Mutating a nanobody against SdhE

The target is the FAD assembly factor SdhE from Pseudomonadota.

Target sequence: MTGDAELETRRKRLLYRSVYRGNKENDILLGQFAQAHIEGFGALELDQYERLLNTSDNDIFDWITGKADVPPEADTPVLRQLLAFKVRF

Starting nanobody sequence, with each chain numbered sequentially as shown: QVQLVESGGGLVQAGGSLRLSCAVSGRTSDTLNMGWFRQAPGKEREFVAGILVQSGFTYVADSAKGRFTISRDNAKNSVYLQMDSLKPEDTALYYCAARAFVTDSSGRTVARWTYWGQGTQVTVSS

This is the structural model for those sequences.
């Protein structure tokens, strides 16, 4: 069993969670983001992304739209990539 | 540096329409969102409408839904706020704003509504 196989399994699981959240806007935003970036995520980025996926859809949307400031504990490099990501609607 | 200059404000009767313009100049490569805020006398500044710069996705405050539309014209470097069905409670100084990553005093980069125009007055008479 290799660490690369464990990472790839984790990438597939988090991609599934990104696409099937049950919120139309966040499914599009997070699904496209994961499809574009998750293959390049190592363990650190996957930890940051999983923490983000555990956050409520409303908080994520408020951070993306600027309706709320990002709190310091959520302000990770992965979230910053999401804030700047070009989504197709 | 991003510079924002609003125009198009004025006096209008209730039920009428106005279109606000925001001329955008300077370095815009780090801009995440553009938006409109407003401040009525004696009240706190409030969000009105915004747009994700990269995707073009627009969103509006509940008080403006169905009445206000934000749009962007990249060729003219301009952002617009179309205001229809205006009410006296829409009377306010309207600001164009840009949200961008900026470096705070600790050296960390944070996303903030950092750039603001001078505002343009909208007065809706009953």
């Amino acid at each position: 069993m290799t660490g690369d196989a464990e990472l790839e399994t984790r990438r597939k699981r988090l991609l599934y969670r990104s696409v099937y959240r049950g919120n139309k806007e966040n499914d599009i935003l997070l699904g496209q983001f994961a499809q574009a970036h998750i293959e390049g995520f190592g363990a650190l980025e996957l930890d940051q992304y999983e923490r983000l996926l555990n956050t409520s859809d409303n908080d994520i949307f408020d951070w993306i739209t600027g309706k709320a400031d990002v709190p310091p504990e959520a302000d990770t490099p992965v979230l910053r990539q999401l804030l700047a990501f070009k989504v197709r609607f | 540096q991003v510079q924002l200059v609003e125009s198009g404000g004025g006096l209008v009767q209730a039920g009428g329409s106005l279109r606000l313009s925001c001329a955008v100049s300077g370095r815009t490569s780090d801009t995440l969102n553009m938006g409109w805020f407003r401040q009525a006398p004696g009240k706190e500044r409030e969000f009105v409408a915004g747009i994700l710069v990269q995707s073009g996705f627009t969103y509006v405050a509940d008080s403006a839904k169905g009445r206000f539309t934000i749009s962007r014209d990249n060729a003219k470097n301009s952002v617009y706020l179309q205001m229809d069905s205006l009410k006296p409670e829409d009377t306010a100084l309207y600001y164009c704003a840009a949200r961008a990553f900026v470096t705070d005093s600790s050296g960390r980069t944070v996303a903030r509504w950092t750039y603001w125009g001078q505002g343009t007055q909208v007065t809706v008479s009953s």

Every structure and binding outcome here is predicted, and none has been measured.

True or false: is the nanobody's Trp113Phe mutant predicted to bind less tightly than the parent sequence, meaning the best design so far? True, less tightly. Trp113, in the CDR3 loop, hydrogen bonds to the backbone of target Gly66. Phenylalanine lacks the ring NH that donates this bond, which may explain the loss, though the mutant cannot be placed reliably on the target.

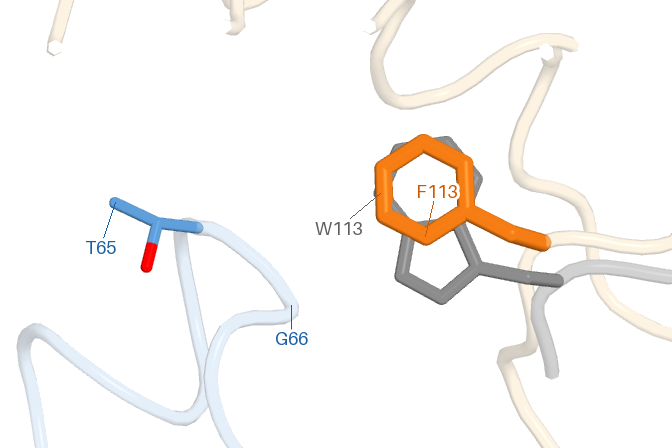
Trp113Phe is shown with the old side chain in gray, the new one in orange, and target Thr65 and Gly66 in blue. Here and below, any dashes link polar atoms that lie close in one sampled model; the text counts only contacts that most of the models share.

Suppose Phe101Glu were present: would the nanobody be a poorer binder? Yes, a far poorer one in the prediction. Phe101 of CDR3 rests against target Arg80 and Leu83. Glutamate might pair with the arginine, but no dependable complex emerges, suggesting that charge cannot replace the ring.

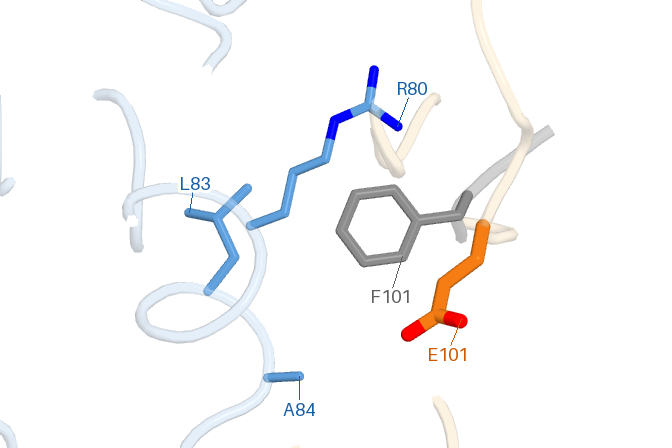
Phe101Glu is overlaid on the parent pose beside target Arg80, Leu83 and Ala84.

How, does Arg112Val change binding? It erodes predicted binding. Arg112 of CDR3 lies against target Asp69, and valine has neither its reach nor its positive charge. That could matter in this parent, but the mutant's own contacts are uncertain.

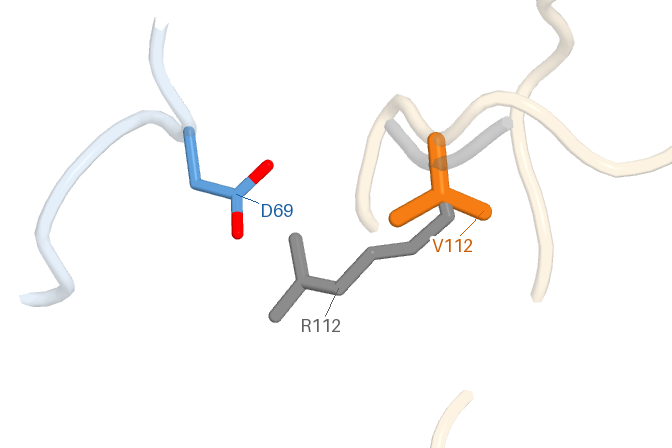
Arg112Val is shown with target Asp69.

Does Val110Glu count as a stronger binder, a weaker binder or no change? A weaker binder, as modelled. Val110 of CDR3 only grazes target Asp75 and Arg80, and the mutant has no trustworthy placement, so the contacts do not explain the result.

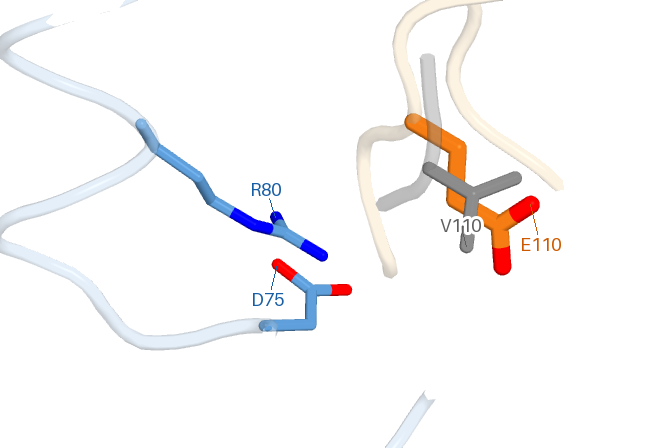
Val110Glu is shown with target Asp75 and Arg80.

Would the Ala111Trp mutant bind less well than the parent sequence? Yes, it is expected to bind far less well. Ala111 of CDR3 just brushes target Asp69 and Leu83. Tryptophan may be too bulky for this spot, although there is no reliable structure to confirm a clash.

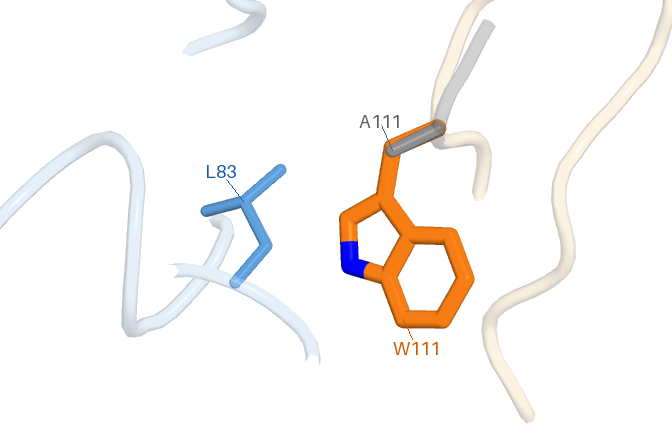
Ala111Trp is overlaid on the parent pose beside target Leu83.

Is it true that Tyr59Phe/Thr109Ser binds less tightly than the parent sequence? True, predicted binding falls steeply. Tyr59 of CDR2 touches target Thr65 and hydrogen bonds to its backbone, while Thr109 of CDR3 uses its own backbone to bond with target Arg80. The mutations remove a hydroxyl and a methyl group, respectively, and leave the binding mode unresolved. Neither can be blamed alone.

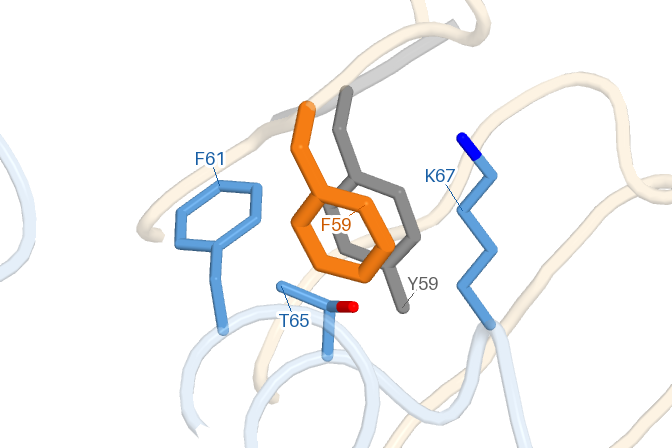
Tyr59Phe is shown with target Phe61, Thr65 and Lys67.

If Asn33Asp/Gln54Val were present, would the nanobody be a poorer binder? Yes, it is computed to be much poorer. Asn33 of CDR1 hydrogen bonds to the backbone of target Ile64 and Thr65, and Gln54 of CDR2 leans on target Lys86. Aspartate cannot donate hydrogen bonds as asparagine does, which is one plausible cause. With two mutations and no convincing complex, however, the effects cannot be separated.

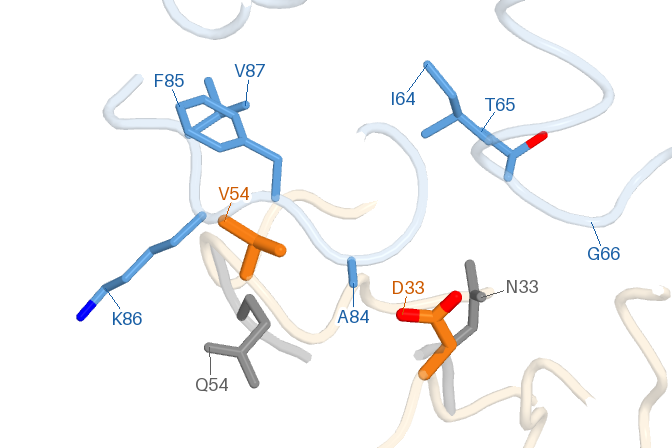
Asn33Asp/Gln54Val is overlaid on the parent pose near target Ile64 to Gly66 and Ala84 to Val87.

What does Arg99Lys do to binding? It sharply erodes predicted binding. Arg99 of CDR3 hydrogen bonds to the backbone of target Trp63 and Ile64. Lysine keeps the charge, yet the mutant finds no clear fit, which suggests that arginine's reach and its several hydrogen bond donors matter.

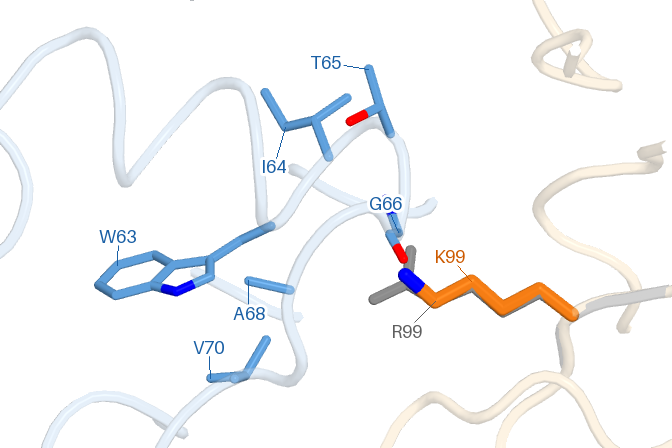
Arg99Lys is overlaid on the parent pose near target Trp63, Ile64 and Gly66.

Where does Ser55Glu belong: stronger, weaker or unchanged? Weaker, by prediction. Ser55 of CDR2 sits against target Val87 and Phe89. A longer, charged side chain probably suits these nonpolar neighbours poorly, though its position cannot be established.

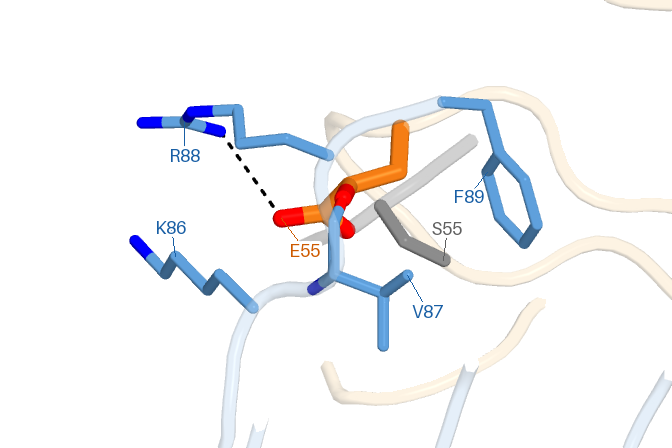
Ser55Glu is shown with target Lys86, Val87, Arg88 and Phe89.

Would Phe101Leu bind less well than the parent sequence? Yes, far less well in the model. Leucine keeps a hydrophobic group at the position facing target Arg80 and Leu83, but gives no credible complex. Taken with the glutamate result, this points to a need for the broad, flat ring of phenylalanine.

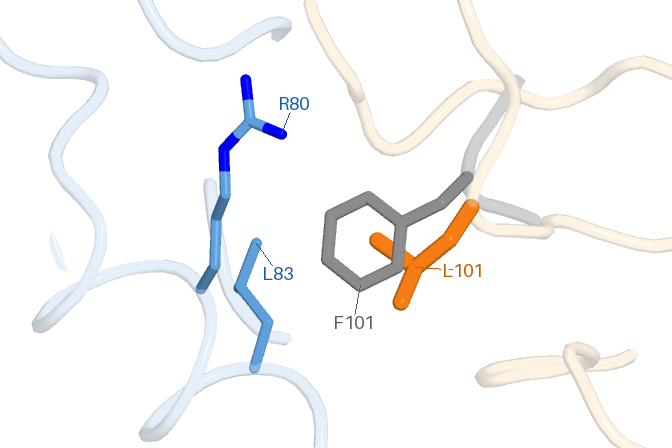
Phe101Leu is shown with target Arg80 and Leu83.

True or false: does Phe57Arg/Phe101Leu loosen binding? True, the predicted loss is large. Phe57 of CDR2 nestles against target Glu25, Phe61 and Phe89, so arginine would bring charge into a largely aromatic patch. The new contacts are unknown, and because Phe101Leu is very damaging alone, this mutant says little about position 57.

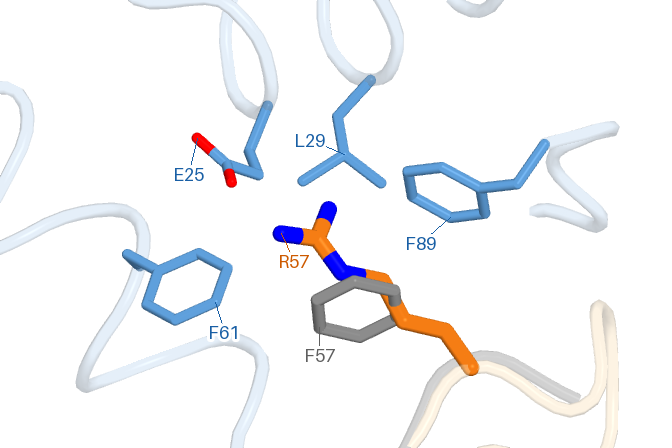
Phe57Arg is overlaid on the parent pose among target Glu25, Leu29, Phe61 and Phe89.

Suppose the nanobody carried Ser55Asp: would it be a poorer binder? Yes, it is predicted to be far poorer. Aspartate would hold a charge close to target Val87 and Phe89, where serine sits. Stripping water from that charge is a likely cost, although the mutant's geometry is unsettled.

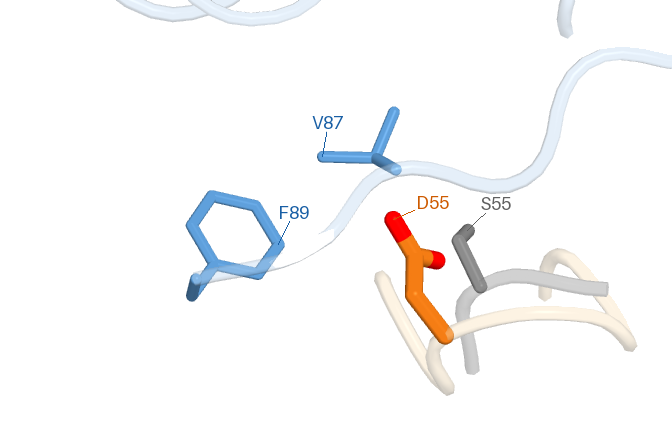
Ser55Asp is shown with target Val87 and Phe89.

How does Ser55Thr change binding? It weakens modelled binding. Threonine keeps the hydroxyl and adds only a methyl group, yet the nanobody's placement becomes doubtful. Space beside target Val87 and Phe89 may be tight.

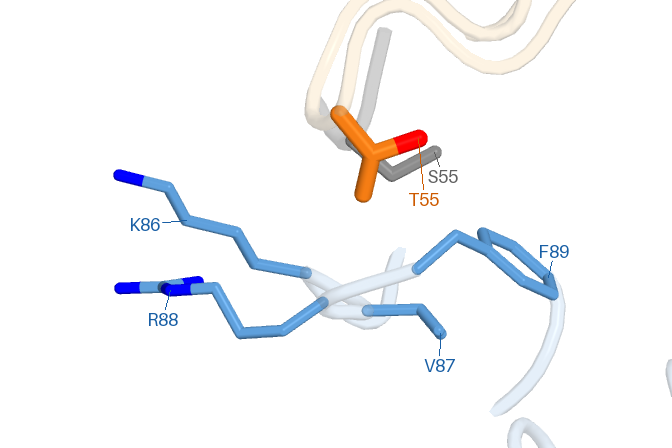
Ser55Thr is shown with target Lys86, Val87, Arg88 and Phe89.

Is Ser55Ile a stronger binder, a weaker binder or no different? A much weaker one, as computed. Isoleucine matches the nonpolar character of target Val87 and Phe89 but yields no well-defined complex, so size or branching seems to count here as well as charge. No mutation has been kept so far.

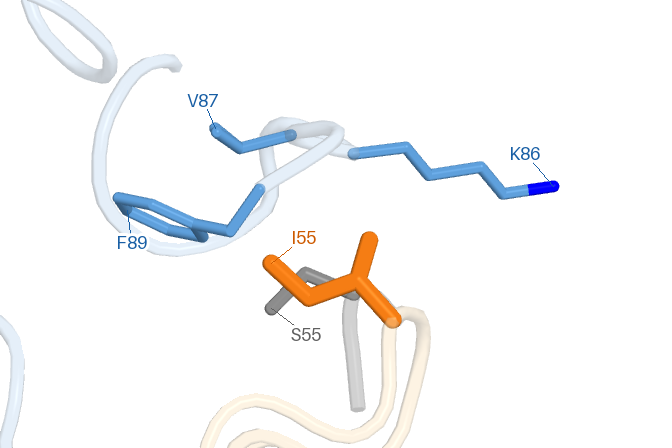
Ser55Ile is shown with target Lys86, Val87 and Phe89.

Would Tyr59Gly bind less well than the parent sequence? No, it is predicted to bind far better, and it is carried forward. Glycine gives up tyrosine's hydrogen bond and nearly all contact with target Thr65. Elsewhere, the nanobody's framework Phe47 now meets target Gly66 and Lys67, its Phe57 reaches target Ile28, and its Arg112 leaves target Asp69. Removing the ring apparently lets the proteins settle together differently. The earlier phenylalanine at this position also lacks the hydroxyl, but frees little room.

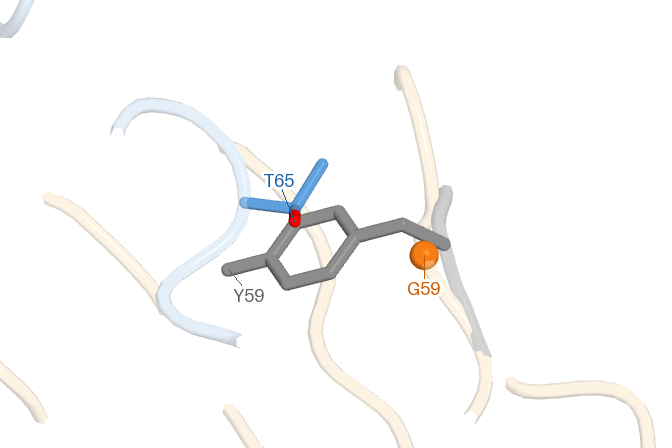
Tyr59Gly is shown beside target Thr65, with the old nanobody overlaid on the new pose.

Is it true that Leu52Ile/Gln54Asn binds less tightly than this new parent sequence? False, it is expected to bind more tightly, and both mutations are kept. In CDR2, Ile52 retains leucine's contact with target Ile64 and adds Thr65. Where Gln54 only leans on target Lys86, Asn54 also touches Phe85, hydrogen bonds to the backbone of Ala84, and forms a backbone-to-backbone hydrogen bond with Val87. The shorter amide may let the two chains draw closer, but neither mutation is tested alone.

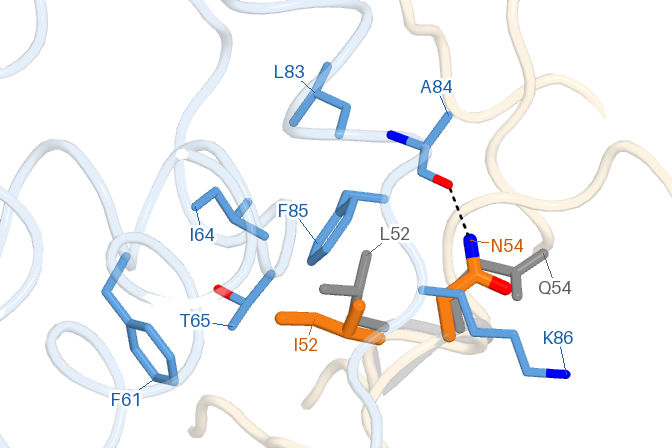
Leu52Ile/Gln54Asn is shown with target Phe61, Ile64, Thr65 and Leu83 to Lys86.

Suppose Arg99Lys were made in the current parent sequence: would it be a poorer binder? Yes, far poorer by prediction. Here Arg99 bonds to the backbone of target Trp63 and lies against Gly66, whereas lysine scarcely reaches either. The nanobody's Trp113 also loses its hydrogen bond to target Gly66, so the arginine may support a neighbouring contact as well as its own.

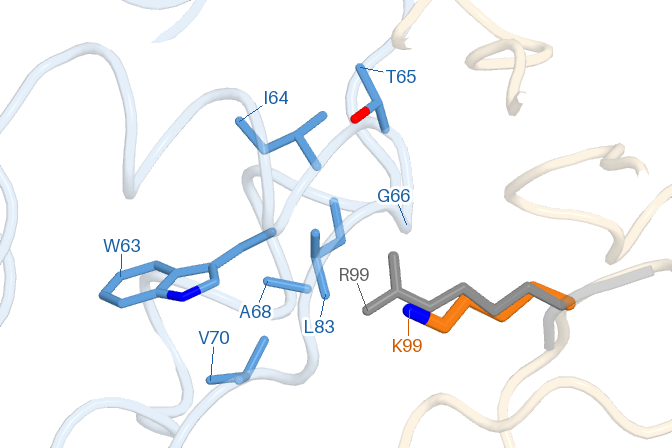
Arg99Lys is shown with target residues including Trp63, Ile64, Thr65 and Gly66.

What does Ile52Val do to binding? It boosts predicted binding and joins the parent sequence. Valine still touches target Ile64 and Thr65 with one carbon fewer, while the nanobody's Asn54 loses its contact with target Phe85. The smaller side chain may fit more easily, but the contacts do not explain the gain.

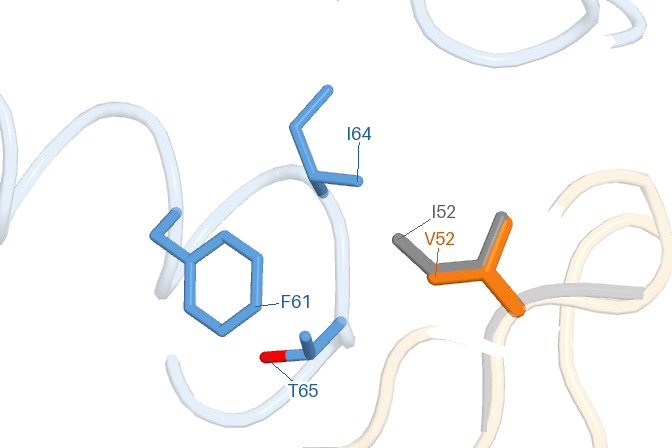
Ile52Val is shown with target Phe61, Ile64 and Thr65.

Which describes Ser55Phe/Thr109Val: stronger, weaker or unchanged? Much weaker in the prediction, so neither mutation is kept. Ser55 touches only target Val87 in this parent, and phenylalanine adds Leu29 and Phe89. Val109 stays against target Arg80 and gains a hydrogen bond to it through its own backbone. However, the nanobody's Asn54 loses its backbone bond with target Val87, and its Phe57 parts from target Ile28. Bulk at position 55 may displace CDR2, in line with the other substitutions there, though Thr109Val could contribute.

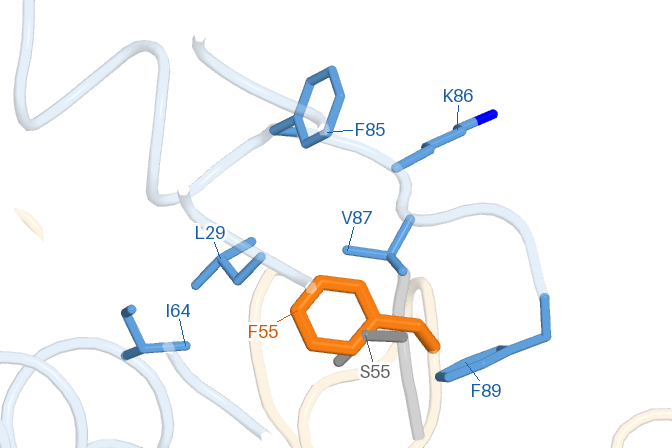
Ser55Phe is shown with target residues including Leu29, Val87 and Phe89.

The best design overall is Leu52Val/Gln54Asn/Tyr59Gly relative to the start. It is predicted to bind far better than the starting nanobody, and its interface is modelled with confidence.

Final sequence: QVQLVESGGGLVQAGGSLRLSCAVSGRTSDTLNMGWFRQAPGKEREFVAGIVVNSGFTGVADSAKGRFTISRDNAKNSVYLQMDSLKPEDTALYYCAARAFVTDSSGRTVARWTYWGQGTQVTVSS

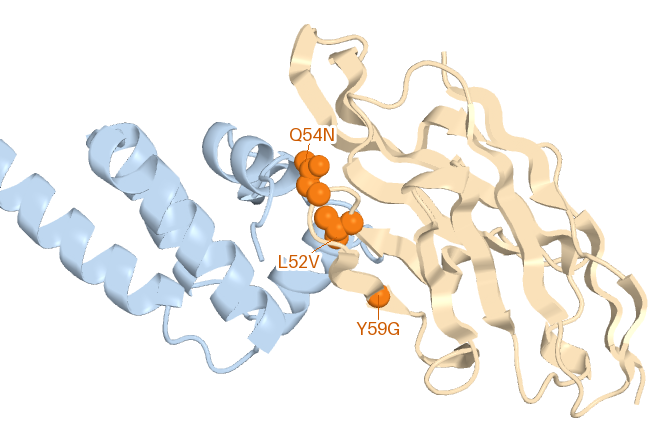
The whole final complex has the target in pale blue and the nanobody in pale orange, with side chains that differ from the start as orange spheres.

The predictions favor a binder that hydrogen bonds to two stretches of SdhE backbone. Nanobody Asn33, Arg99 and Trp113 supply donors along target Trp63 to Gly66, while Asn54 engages target Ala84 and Val87. Aromatic rings provide much of the packing: Phe101 against target Arg80 and Leu83, Phe57 against target Glu25, Ile28, Phe61 and Phe89, and Phe47 against target Gly66 and Lys67. Salt bridges from nanobody Asp62 to target Lys67 and from nanobody Arg108 to target Asp75 also appear, though no mutant tests them.

In CDR2, the predictions favor compact residues: valine at 52, serine at 55 and, above all, glycine at 59. They disfavor larger or acidic residues at 55, lysine at 99, and leucine or glutamate at 101. In the starting design they also disfavor glutamate at 110, tryptophan at 111, valine at 112 and phenylalanine at 113. Against this target, making room for neighbouring contacts appears to help predicted binding more than adding bulk does.